# Side-chain requirements for a minibinder against the Edc3 Sm domain

The surface covered by the binder on the Sm domain of zebrafish Enhancer of mRNA-decapping protein 3 (Edc3) is a largely hydrophobic patch of strands, bordered by a short helix and the two ends of the domain. The 81-residue starting minibinder lay across it mainly through its third helix. All structures and binding outcomes described here were computational predictions, and none was measured experimentally.

Target sequence: MALDWVGNLVSIHCGPTLGVYQGEISSVDQTSQTISLRNPFHNGVKCTVPEVTFSAMDIKDLKILEIS

Starting binder: MSAREEFKEIVSRIRALLKKMLKEIDDPELKKELEEKKKFFEERVKEVEKKEEGEIKKELASFKLFYWQLKFFYEKWKRSQ

A model of the two together, with the target as the first chain:
């Protein structure tokens, strides 16, 4: 059942302070329990970095926008 | 919200999602895999709920990741129906 998350467009909600990120899942690391997004947008604005990484611990909600 | 309360909440969400998935999915190989995942999950719940707040907090990420993996699988399965 381990689906390949990579390539799917998601919205990651980190709470009111950090806000919302949107991007394409580039990796999921079960050892470190992290999710990475490539070409991320933060609160609707394109990030200057090509990738951001989130601990699953810091995610308040994850919404699937597109399934590839 | 305390780590113990967050733990109870994520466990409740996982249980509800698994129940819904097992009710809707008819494929016997998928149901078998889901039942095995459920068994492992429930064993982990019993182990973690005995821990103190600080240790529960360390475990939360693994339960959240499991929840999102299930949700991702379910959404993709639904699209294929």

Each variant was made from, and compared with, the best design at that point, called the parent.

## 1. Q69G/F72H

Q69G/F72H gave a predicted loss and was discarded. Both original helix 3 residues had rested against target W5, with binder F72 also reaching target N8, I25 and I64. The variant could not be placed reliably, so the loss of nonpolar cover over this patch is only an inferred cause.

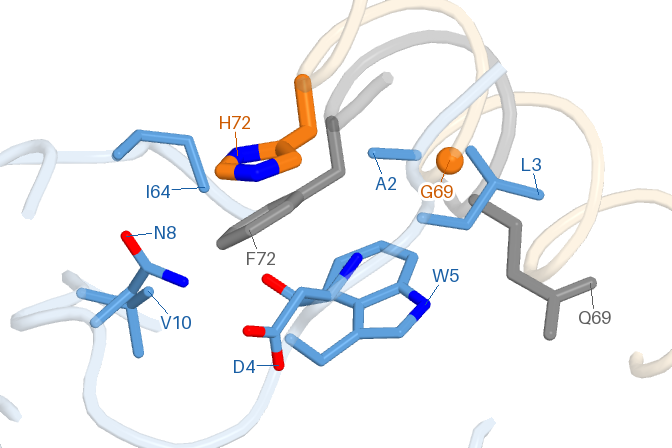
Q69G/F72H near target W5, N8 and I64, with old side chains in gray, new ones in orange and target residues in blue. In every panel, a dashed line is a polar contact in that particular model; the text goes by what most predictions agree on, which may be fewer bonds.

## 2. K57Y

K57Y scored level with the parent and was not kept. Tyrosine lay against target M57, as the lysine had, suggesting that a ring and an aliphatic stem served similarly at this helix 3 site.

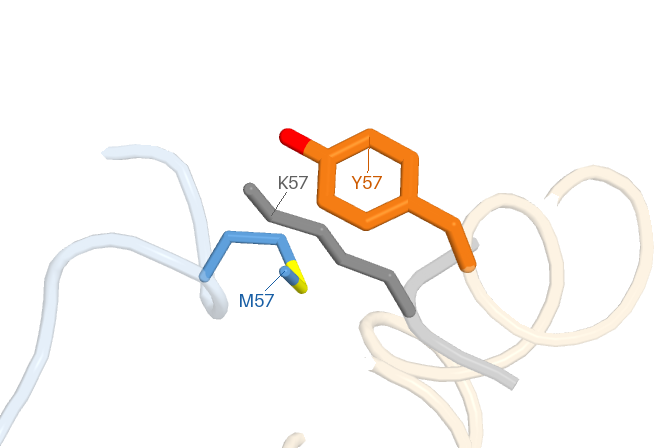
Binder edit K57Y beside target M57.

## 3. K57Y/K71E

K57Y/K71E was predicted to bind more tightly and became the parent. Since K57Y alone had been neutral, the gain pointed to K71E, by itself or together with the tyrosine. Binder position 71 only grazed target L62 and I64 with either charge, while binder W68 exchanged target D61 for I35. These contacts did not clearly explain the gain.

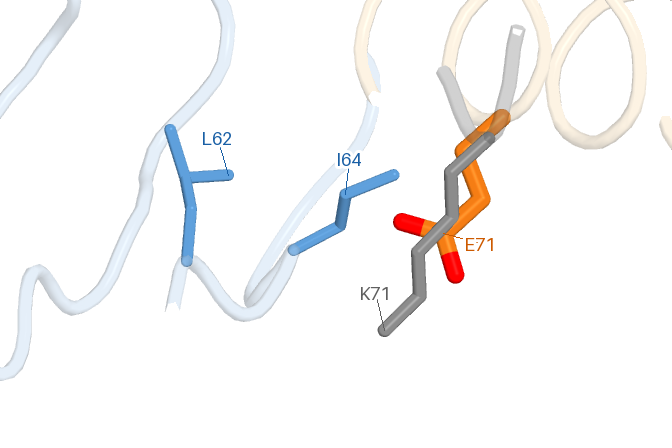
K71E with target L62 and I64.

## 4. K8E/Q69H

K8E/Q69H left predicted binding essentially unchanged, and the parent stood. Binder position 8, in helix 1, had no stable contact before or after. Where binder Q69 had leaned on target L3 and W5, histidine hydrogen-bonded to target W5 and the M1 backbone. Such bonds may only repay the cost of displacing water.

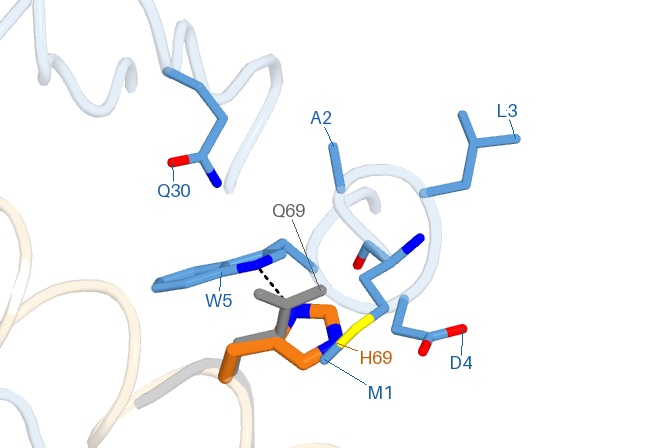
Q69H among target M1, L3 and W5.

## 5. Q69G/F73I

Q69G/F73I was computed to be neutral and was not adopted. Glycine kept only a marginal contact with target W5, and isoleucine gave up the phenylalanine's contact with target M1. This tolerance suggested that F72H had been the more damaging edit in variant 1, although the parents differed.

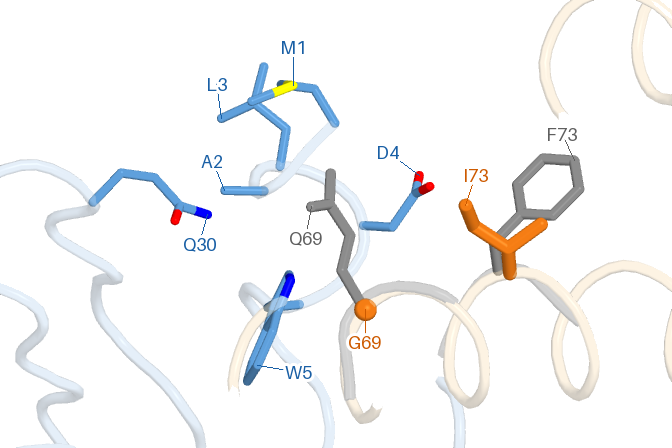
Q69G/F73I near target M1, D4 and W5.

## 6. L65V/L70T

A large predicted loss followed L65V/L70T, which was dropped. Binder L65 had sat among target W5, Q33, I35 and A56, whereas binder L70 had no persistent contact. No reliable bound arrangement emerged. Valine may have been too short, and two β-branched residues may also have destabilized helix 3.

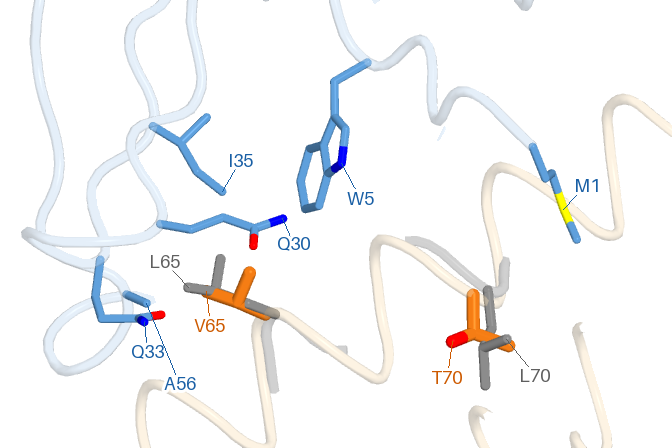
L65V/L70T with target W5, Q33, I35 and A56.

## 7. Y57M

Y57M scored about the same as the parent, so tyrosine stayed. The new methionine only brushed target M57, on which the ring had rested. Other contacts shifted, including a new salt bridge from binder R13 to target D61. Either these shifts compensated or the ring's contact mattered little.

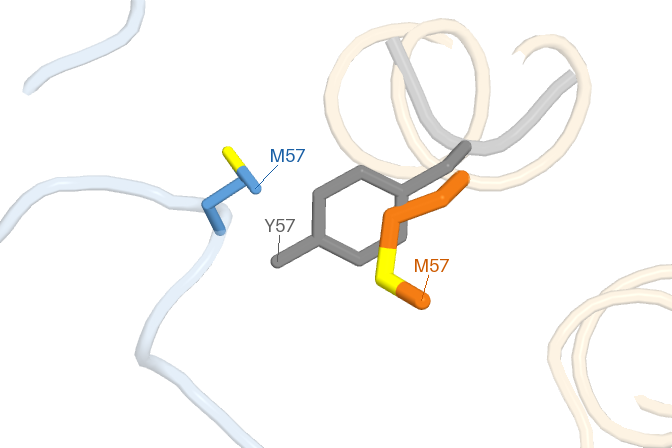
Binder edit Y57M next to the target's own M57.

## 8. Y67R

Y67R produced a predicted gain and was carried forward. The tyrosine had made no lasting contact, but arginine reached from helix 3 to form a salt bridge with target D61, which binder W68 also touched again. Pairing a long cationic side chain with this acid at the edge of the hydrophobic patch was the likely benefit.

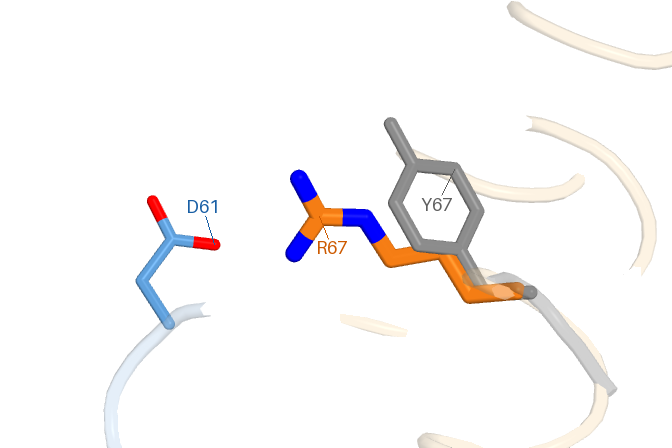
Y67R and target D61.

## 9. A61P/F72I

A61P/F72I scored far above the parent and replaced it. Proline retained the alanine's contacts with target Q33 and M57. Isoleucine kept target W5 and I64, released N8, V10, I25 and L62, and met D4, against which binder K76 now also settled. A smaller side chain may have let the helix seat better, or proline may have adjusted its shape, but neither edit was tested alone.

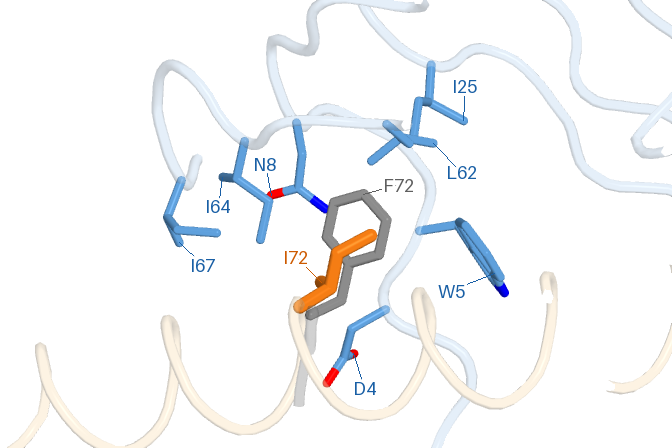
F72I among target D4, W5, I25 and I64.

## 10. S62K

S62K made no appreciable difference to predicted binding and was set aside. Serine and lysine both merely skimmed target Q33, consistent with a peripheral position where added length and charge found no partner.

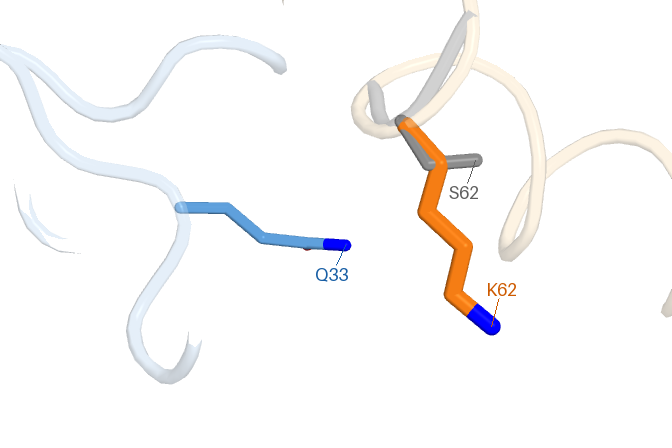
S62K beside target Q33.

## 11. I72L/K76M

I72L/K76M was predicted to bind much more weakly and was rejected. Leucine held target W5 and I64 but traded D4 for N8. Methionine stayed against target I67 but could not donate the lysine's hydrogen bond to the target D4 backbone. Both positions thus let go of D4, a plausible cause that could not be assigned to either edit.

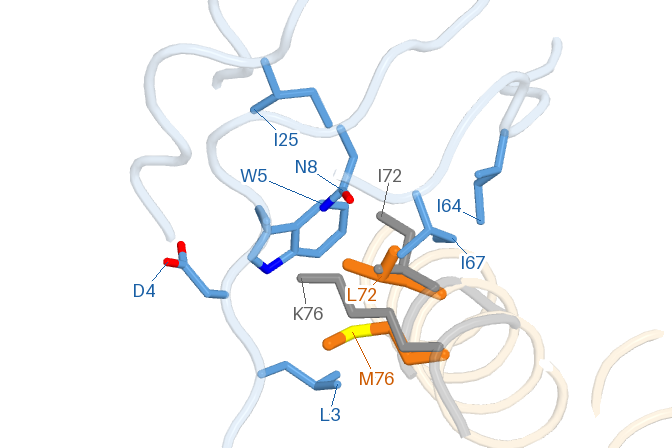
I72L/K76M with target D4, W5, N8, I64 and I67.

## 12. R67K/E75M

R67K/E75M scored below the parent, which was retained. Methionine preserved the glutamate's contacts with target I64 and I67, whereas lysine lost the salt bridge to target D61. Together with variant 8, this suggested that arginine's reach and forked tip mattered beyond its charge, though E75M may have contributed.

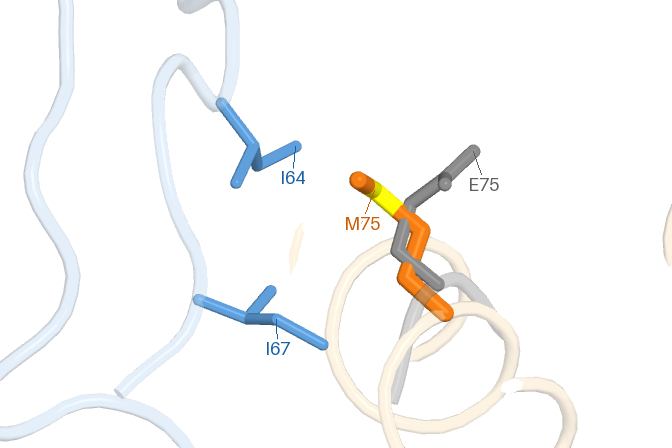
E75M alongside target I64 and I67.

## 13. W68Y/E75F

W68Y/E75F was computed to be strongly unfavorable and went no further. Binder W68 had spanned target W5, I35, I59, D61 and L62, and the smaller tyrosine missed both isoleucines. Phenylalanine at binder position 75 kept target I64 but shifted from I67 to E66. Poorer filling of the hydrophobic center was a likely cause, although the edits were not separated.

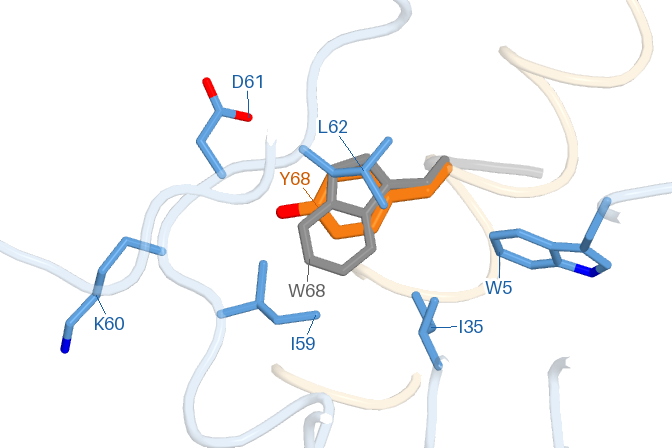
W68Y amid target W5, I35, I59, D61 and L62.

## 14. L65M/F73M

L65M/F73M scored on a par with the parent and did not displace it. Binder M65 kept target Q33 and A56 but lost W5 and I35, while binder M73 still met target M1. Methionine is long and helix-compatible, which may explain why this pair was tolerated when the pair containing L65V was not.

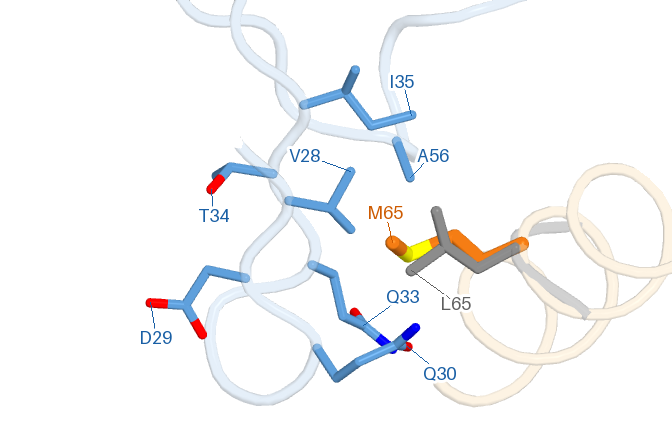
L65M near target Q33, I35 and A56.

## 15. E33M

E33M brought a predicted loss, so glutamate remained. From helix 2, binder E33 had both lain against target M1 and hydrogen-bonded to its backbone. Methionine kept only the nonpolar contact, and binder K37 and L70 also disengaged from M1. The hydrogen bond probably helped hold the target's N-terminus in place.

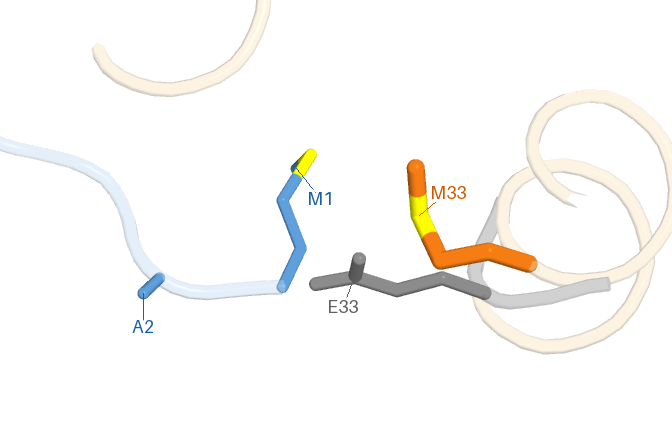
E33M with target M1 and A2.

## 16. P61S/I72M

P61S/I72M was predicted to bind more weakly and was not kept. Serine stayed on target Q33 and hydrogen-bonded to the target M57 backbone. Methionine reached target I25 and L62 but left D4, resembling the earlier phenylalanine. The salt bridge from binder R67 to target D61 also disappeared, so the pair may have altered how the helix sat.

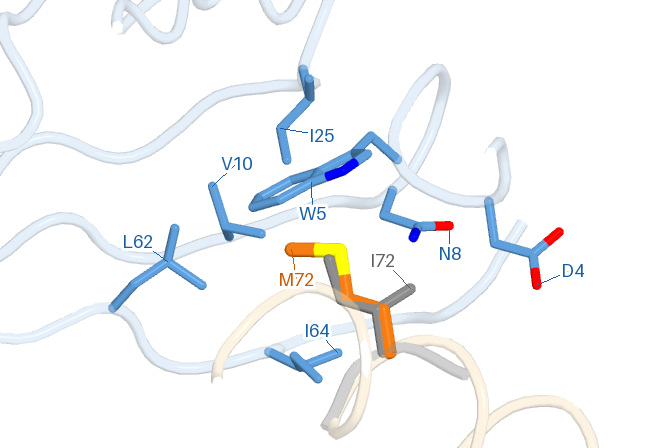
I72M among target D4, W5, I25, L62 and I64.

## 17. K76F

K76F was computed to be unfavorable, and lysine was retained. The ring contacted target L3 and I67 but lost the lysine's contact and backbone hydrogen bond with target D4. As with methionine in variant 11, a nonpolar side chain apparently could not replace this polar link.

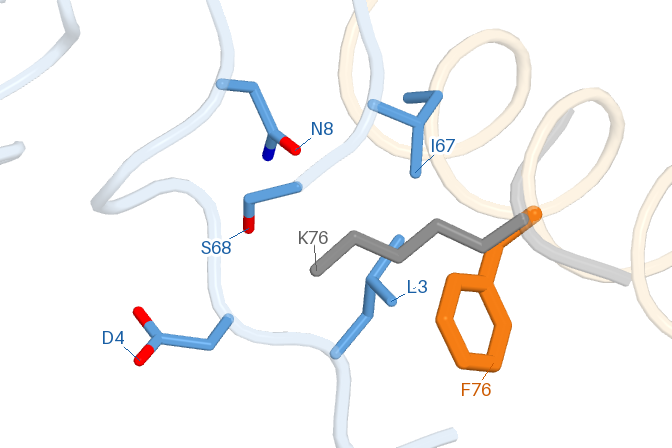
K76F near target L3, D4 and I67.

## The final design and the preferences of the target

The best design was variant 9, which carried K57Y/A61P/Y67R/K71E/F72I and scored far above the starting binder, with a confidently predicted interface.

Final binder: MSAREEFKEIVSRIRALLKKMLKEIDDPELKKELEEKKKFFEERVKEVEKKEEGEIYKELPSFKLFRWQLEIFYEKWKRSQ

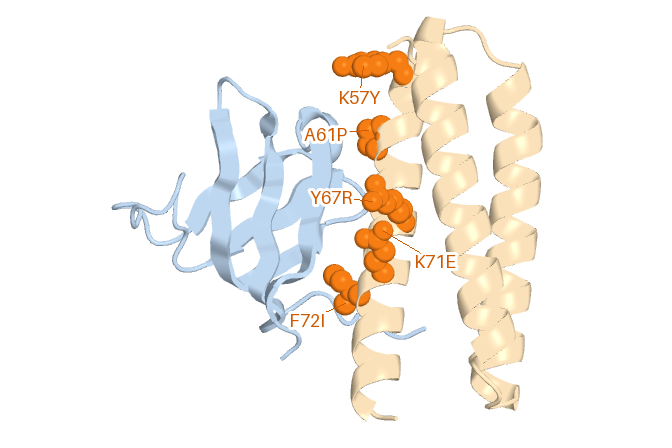
The final complex, with the target in pale blue, the binder in pale orange and side chains that differ from the start as orange spheres.

The predictions favored a hydrophobic face on binder helix 3 around target W5: leucine or possibly methionine at 65, tryptophan at 68 reaching target I35 and I59, and isoleucine at 72, in combination with proline at 61. Around this center they favored specific polar partners, namely binder R67 for target D61, binder K76 for the target D4 backbone and binder E33 for the target M1 backbone. Glutamate was preferred to lysine at binder position 71, for reasons the contacts left open, while positions 8, 57, 62, 69 and 73 each tolerated some change.

The clearest edits to avoid were nonpolar replacements of binder E33 and K76. Paired edits also argued against lysine at 67, a smaller ring at 68, β-branched residues at 65 and 70, and histidine, leucine or methionine at 72, although none of these was isolated. Overall, the predictions favored a well-fitted hydrophobic center with its polar rim intact over simply touching more of the target.